# Interface edits in an antibody Fv designed against a Mapvirus VRR-NUC protein

The target was a VRR-NUC domain-containing protein from Mapvirus, possibly represented here by a single domain. The site comprised a loop, the helix following it, neighbouring strands and the C-terminal tail.

Target sequence: MQPEARIGQKIRKYLEDDLGAFVFKVHGGPQMMAGLPDLIACYRGTFWGIEVKQPGQRPTPRQEWVHSMIKRAGGSVIVATCVEDVSSVIYDPV

Starting Fv: VH: QVQLVQSGAEVKKPGSSVKVSCKASGGTFEVHWNSWVRQAPGQGLEYLGEVNLLYRKANYNKKFKGRVTITADKSTSTAYMELSSLRSEDTAVYYCARGSIDPEDLGERVAYWGQGTMVTVSS VL: DVVMTQSPLSLPVTLGQPASISCRSSQSLTDDEGQIALNWFQQRPGQSPRRLIYKASNRASGVPDRFSGSGSGTDFTLKISRVEAEDVGVYYCMQDFLVPNTFGQGTKLEIK

Structures and binding outcomes alike were computed, not measured. Residues labelled heavy or light belong to the antibody, and all others to the target. Numbering is sequential along each chain and follows no antibody convention.

## 1. Heavy Y55F and light V99E

Heavy Tyr55, in CDR-H2, hydrogen-bonded to His67 and lay against Val77 and Val79. Light Val99, in CDR-L3, contacted Arg58 and shared a backbone hydrogen bond with Gly56. Editing both made predicted binding far weaker than at the start. The candidate could not be placed reliably, so its contacts were unknown, although losing the tyrosine hydroxyl may have contributed.

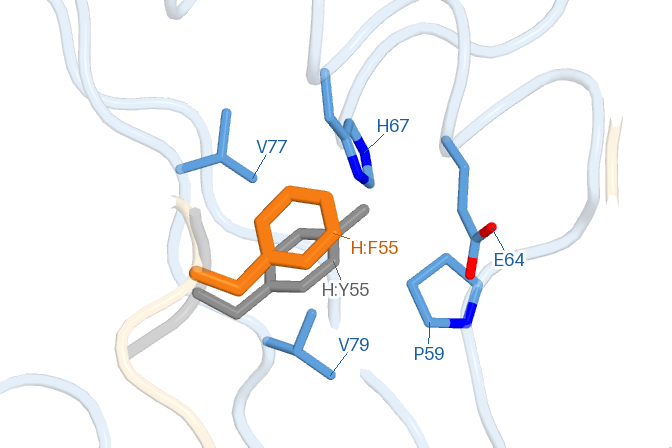
Heavy Y55F overlaid on the earlier pose, with the old side chain gray, the new one orange, and target residues including His67, Val77 and Val79 blue. Dashes in these pictures mark polar contacts in a single prediction; the description keeps to bonds found in a majority of the models.

## 2. Light E33D

Light Glu33, in CDR-L1, hydrogen-bonded to Thr60 and touched Arg62. With aspartate, predicted binding was stronger, and this candidate became the running best. The new residue kept the bond and rested against Thr60. A shorter acid may have made the same bond while giving up less flexibility.

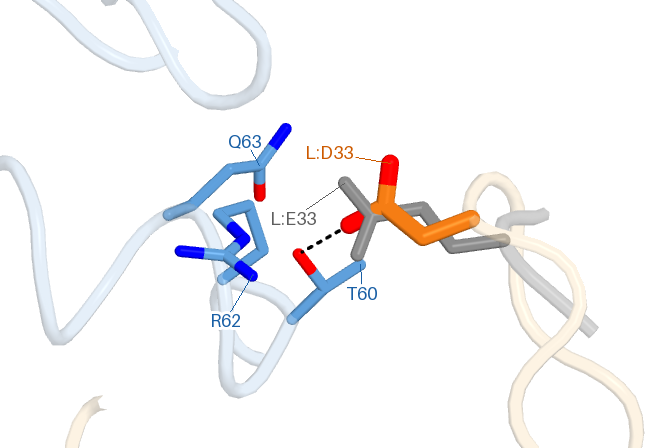
Light E33D beside target Thr60, Arg62 and Gln63.

## 3. Heavy L106I and light N101S

Heavy Leu106, in CDR-H3, grazed Pro61 and Arg62, while light Asn101, in CDR-L3, hydrogen-bonded to Arg58. Predicted binding was essentially unchanged, and neither edit was kept. Isoleucine met Pro61 and Trp65, and serine preserved the bond. Arg58 also gained hydrogen bonds to heavy Tyr47 and the light Leu98 backbone, without evident benefit.

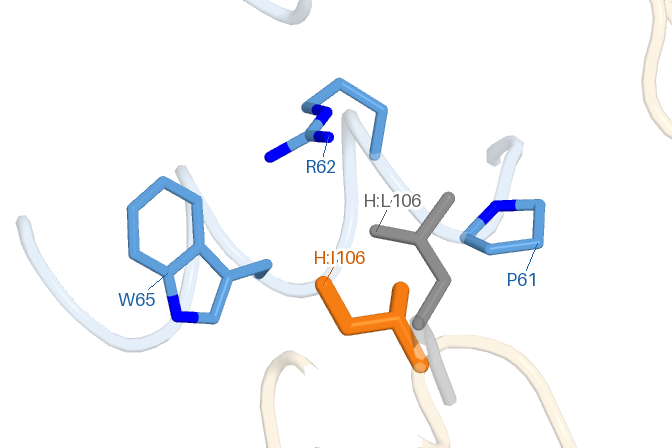
Heavy L106I with target Pro61, Arg62 and Trp65.

## 4. Heavy Y55R

In the running best, heavy Tyr55 hydrogen-bonded to His67 and contacted Val79. Arginine gave much weaker predicted binding. It retained Val79 and formed a salt bridge with Glu64, but lost His67, and light Asp32 ended up near the like-charged Glu51. The ion pair apparently could not replace an aromatic ring on this partly nonpolar patch.

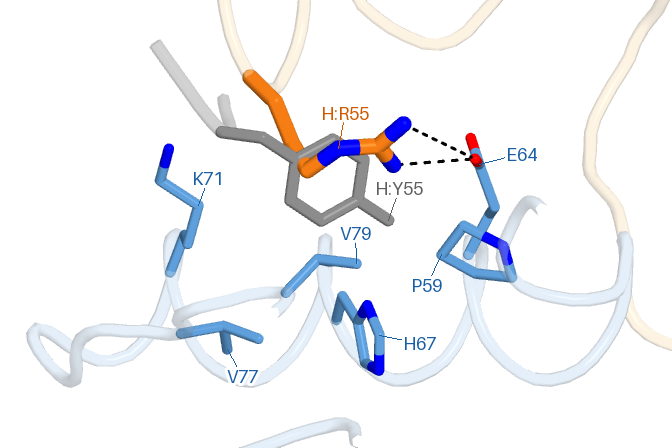
Heavy Y55R among target Glu64, His67, Val77 and Val79.

## 5. Heavy I101V and R109N

In CDR-H3, heavy Ile101 lay against Trp65. Heavy Arg109 formed a salt bridge with Glu64 and a hydrogen bond to the Pro59 backbone, but also pressed against Arg58. The pair strengthened predicted binding and was carried forward. Valine still met Trp65, whereas asparagine only brushed Arg58. Relief of repulsion between the arginines may have outweighed the lost bonds, though neither edit was tested alone.

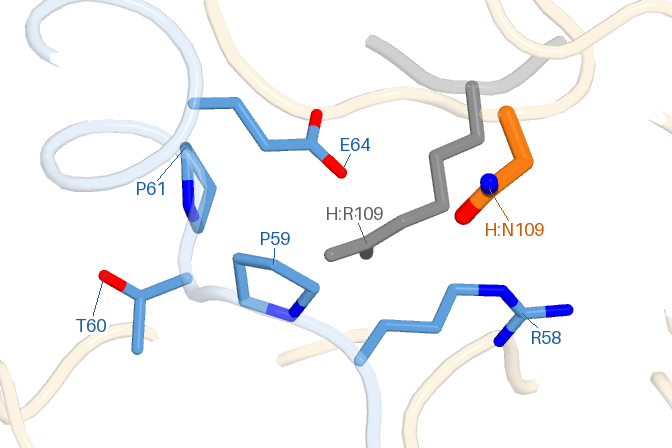
Heavy R109N near target Arg58, Pro59 and Glu64.

## 6. Light V99L

Light Val99 sat against Gly56 and Arg58, its backbone bonded to that of Gly56. Leucine weakened predicted binding and was not kept. All these interactions persisted, so the contacts did not explain the result.

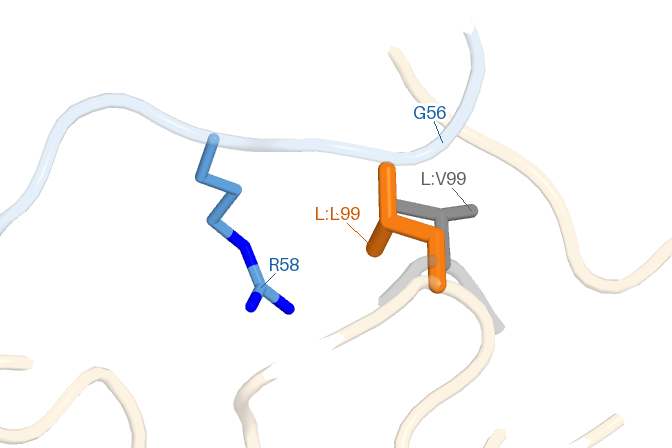
Light V99L beside target Gly56 and Arg58.

## 7. Light V99S

Serine replaced the same valine next to Gly56 and Arg58. Predicted binding was weaker than for the running best. The backbone bond survived but the Arg58 contact did not, suggesting that a small polar side chain covered this loop less well.

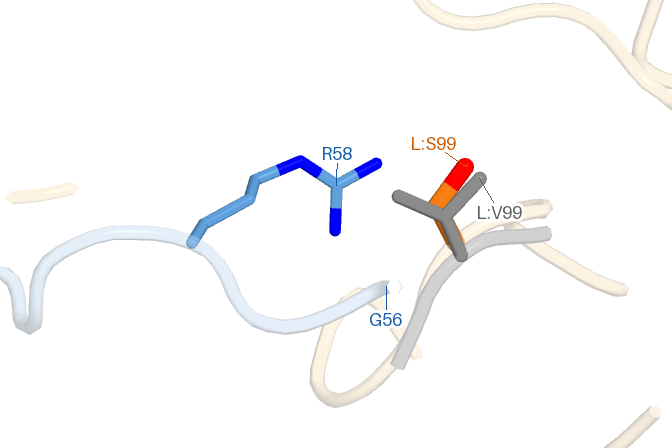
Light V99S beside target Gly56 and Arg58.

## 8. Light D33Y and F97N

Light Asp33 hydrogen-bonded to Thr60, and light Phe97, in CDR-L3, skimmed Gly56, Gln57 and Arg58. This candidate was predicted to bind more weakly. Tyrosine touched Thr60 and Gln63 without the hydrogen bond, while asparagine remained peripheral. The missing bond was a plausible cause, but removal of the phenylalanine could also have mattered.

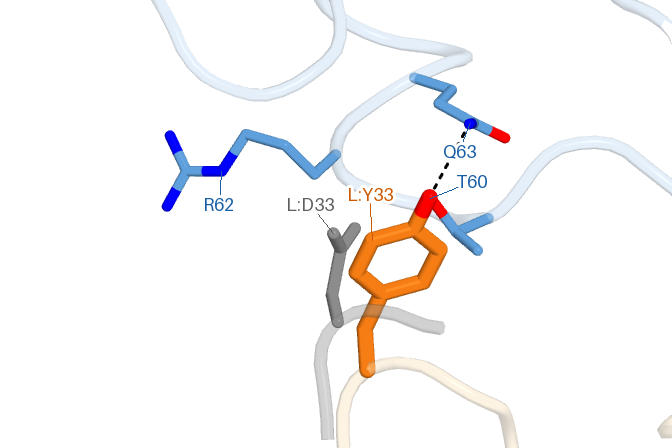
Light D33Y with target Thr60, Arg62 and Gln63.

## 9. Light D31Q

Light Asp31, in CDR-L1, rested against Thr60. Weaker predicted binding followed its replacement. Glutamine made only glancing contact with Thr60 and Pro61, and light Asp33 lost its hydrogen bond to Thr60. The longer, neutral side chain may have disturbed the loop's fit.

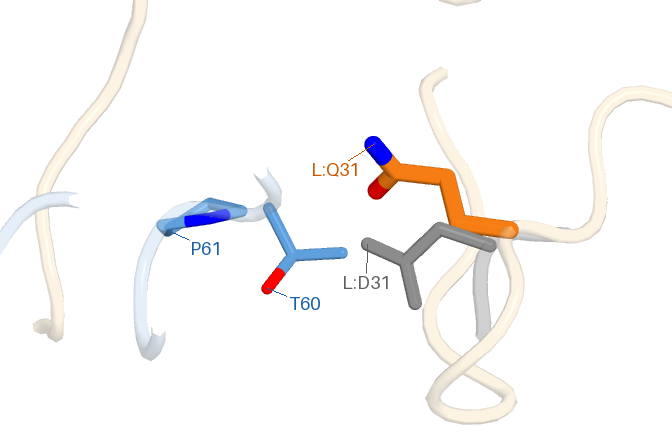
Light D31Q near target Thr60 and Pro61.

## 10. Heavy V31Q and L54S

Along the target helix, heavy Val31 of CDR-H1 contacted Ser68, and heavy Leu54 of CDR-H2 contacted His67 and Lys71. Together, the polar replacements weakened predicted binding. Glutamine scarcely reached Ser68 and Arg72, and serine kept only Lys71. Reduced nonpolar contact probably outweighed a new salt bridge between heavy Arg56 and Asp92.

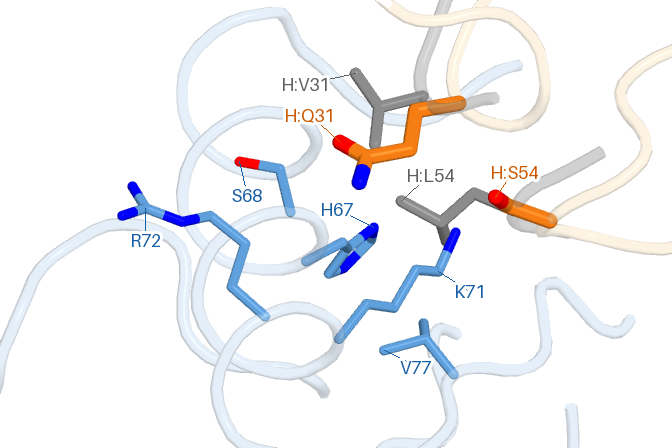
Heavy L54S and V31Q with target His67, Ser68, Lys71 and Arg72.

## 11. Heavy D102G and light D32E

Heavy Asp102, in CDR-H3, had no persistent target contact, and light Asp32, in CDR-L1, only just reached Lys53 and Thr60. Predicted binding became stronger, and both edits entered the running best. Glutamate formed a salt bridge with Lys53, hydrogen-bonded to Gln63 and lay against Thr60, despite approaching Glu51. Its extra reach may have helped, although the glycine, which brushed Trp65, could have shared the credit.

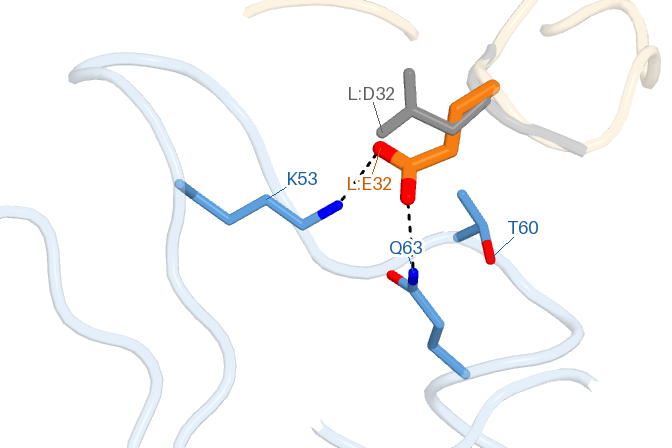
Light D32E with target Lys53, Thr60 and Gln63.

## 12. Light E32L and D33T

Light Glu32 engaged Lys53, Thr60 and Gln63, and light Asp33 bonded to Thr60. Replacing both left predicted binding far weaker. Neither new residue held a lasting contact, light Asp31 lost Thr60, and light Lys55 lost Pro61. The two acids thus appeared to help secure this side of the interface.

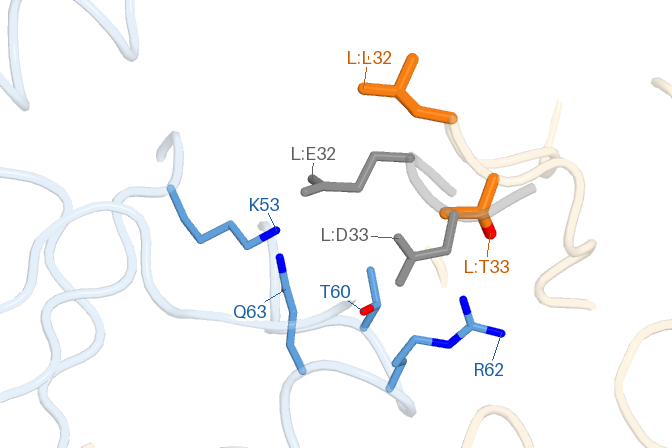
Light E32L and D33T near target Lys53, Thr60, Arg62 and Gln63.

## 13. Heavy D105G

Heavy Asp105, in CDR-H3, had no consistent partner on the target. Glycine left predicted binding about the same, and the running best stood. It made only faint contact with Pro61 and Arg62, consistent with a peripheral position.

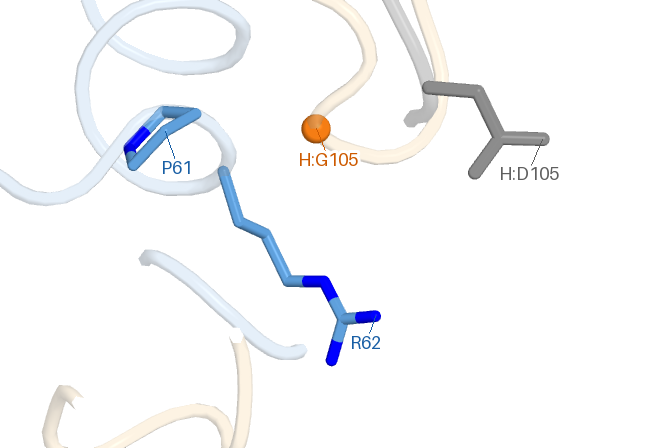
Heavy D105G near target Pro61 and Arg62, with the earlier antibody overlaid on the new pose.

## 14. Heavy E104Q

Heavy Glu104, also in CDR-H3, formed a salt bridge with Arg62. Predicted binding was comparable with glutamine, which was not adopted. The bridge disappeared, while light Asp33 gained contact with Arg62. The ion pair may have been worth little, or its loss was compensated.

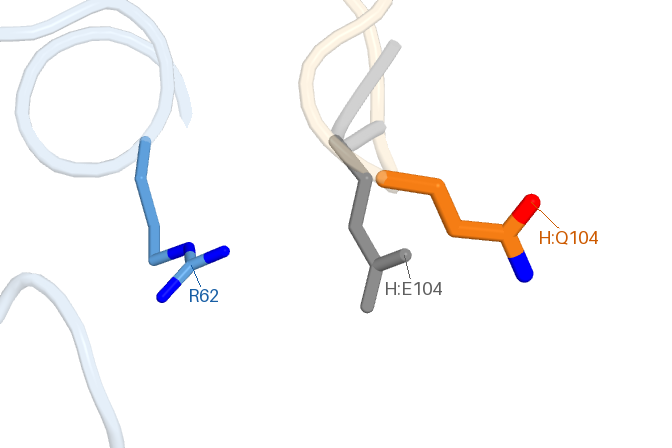
Heavy E104Q with target Arg62.

## 15. Light V99H and N101E

Light Val99 contacted Gly56 and Arg58, and light Asn101 hydrogen-bonded to Arg58. The candidate showed far weaker predicted binding. Glutamate formed a salt bridge with Arg58, but histidine retained only Gly56, heavy Trp33 lost Arg58, and heavy Tyr55 lost Pro61. Disrupted packing around the arginine probably cost more than the added charge returned.

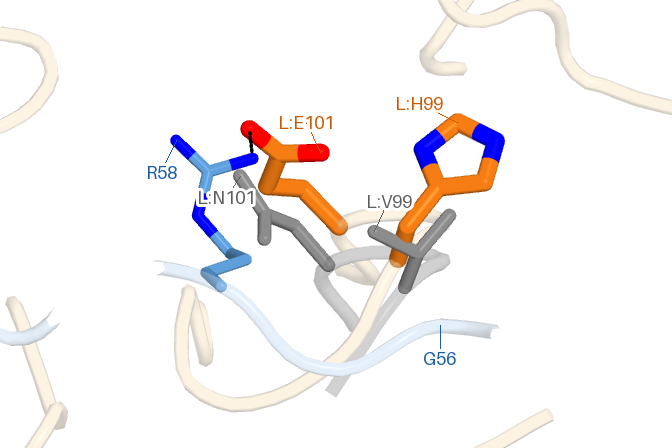
Light V99H and N101E beside target Gly56 and Arg58.

## 16. Heavy G102S and light D96S

Heavy Gly102 grazed Trp65, and light Asp96, in CDR-L3, bonded to Arg58 through its backbone. No clear change in predicted binding resulted, and the edits were dropped. Both serines reproduced the earlier contacts, and heavy Leu106 settled against the helix. The backbone bond apparently did not require an acidic side chain.

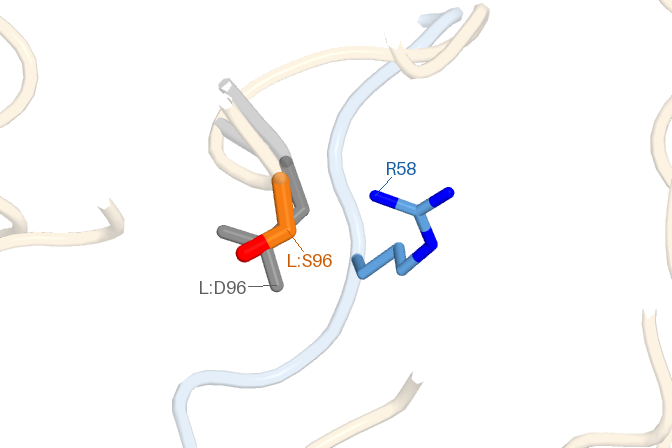
Light D96S with target Arg58.

## 17. Heavy L54F

Heavy Leu54 lay against His67 and Lys71. With phenylalanine, predicted binding stayed level, so leucine remained. The ring kept both contacts and added Ser76 and Val77, while heavy Trp33 lost Arg58. The position seemed to accommodate a larger hydrophobic residue without profiting from it.

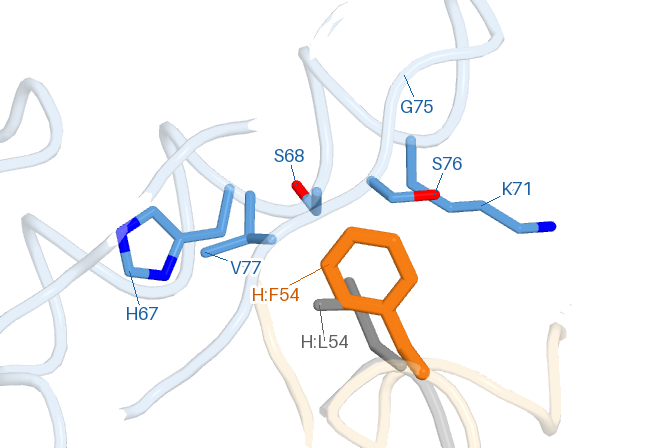
Heavy L54F among target His67, Lys71, Ser76 and Val77.

## 18. Heavy L54P and V101Y

Heavy Leu54 contacted His67 and Lys71, and heavy Val101 met Trp65. These edits greatly weakened predicted binding and were discarded. Proline lost His67, and tyrosine contacted Pro61 and Glu64 instead of Trp65. Either loss, or proline's constraint on the backbone, could have been responsible.

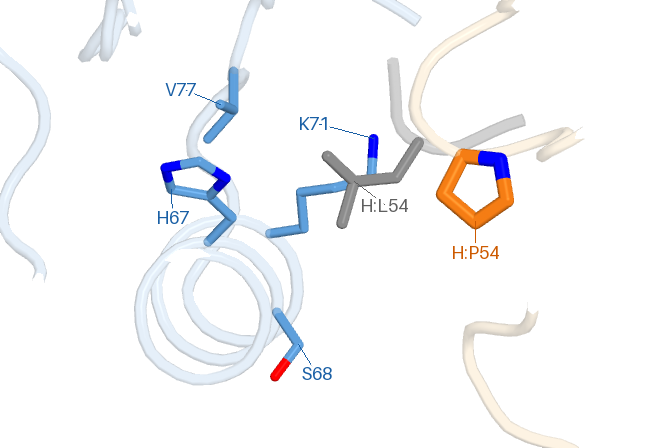
Heavy L54P with target His67, Ser68, Lys71 and Val77.

## Final design and preferences of the target

Candidate 11 was the best overall, with far stronger predicted binding than the starting Fv. It carried heavy I101V, D102G and R109N, and light D32E and E33D.

Final Fv: VH: QVQLVQSGAEVKKPGSSVKVSCKASGGTFEVHWNSWVRQAPGQGLEYLGEVNLLYRKANYNKKFKGRVTITADKSTSTAYMELSSLRSEDTAVYYCARGSVGPEDLGENVAYWGQGTMVTVSS VL: DVVMTQSPLSLPVTLGQPASISCRSSQSLTDEDGQIALNWFQQRPGQSPRRLIYKASNRASGVPDRFSGSGSGTDFTLKISRVEAEDVGVYYCMQDFLVPNTFGQGTKLEIK

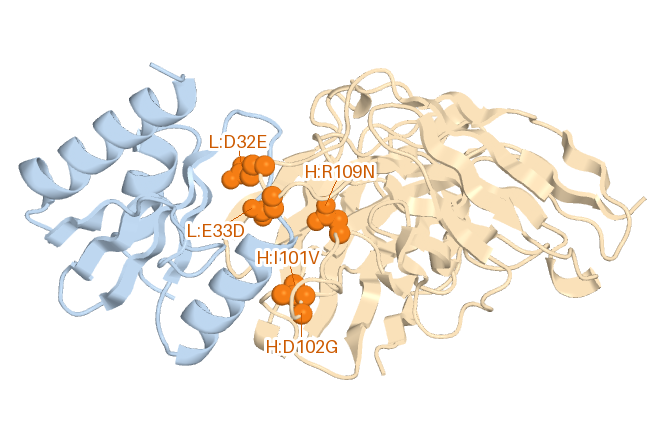
The final complex, with the target pale blue, the antibody pale orange, and side chains differing from the start as orange spheres.

The predictions favored surrounding Arg58 with aromatic heavy Trp33, acidic heavy Glu50, a neutral hydrogen-bonding residue at light 101, and valine at light 99, where both larger and smaller residues fared worse. Near Lys53, Thr60 and Gln63, they favored CDR-L1 acids of particular lengths: light Asp31, Glu32 and Asp33. Along the helix and adjoining strand, they favored tyrosine at heavy 55, leucine or phenylalanine at heavy 54, and a compact hydrophobic residue at heavy 101 against Trp65.

Although paired edits left some causes unresolved, the predictions argued against placing a positive charge beside Arg58, giving up the Thr60 hydrogen bond, or trading close packing at His67 or Arg58 for a new salt bridge.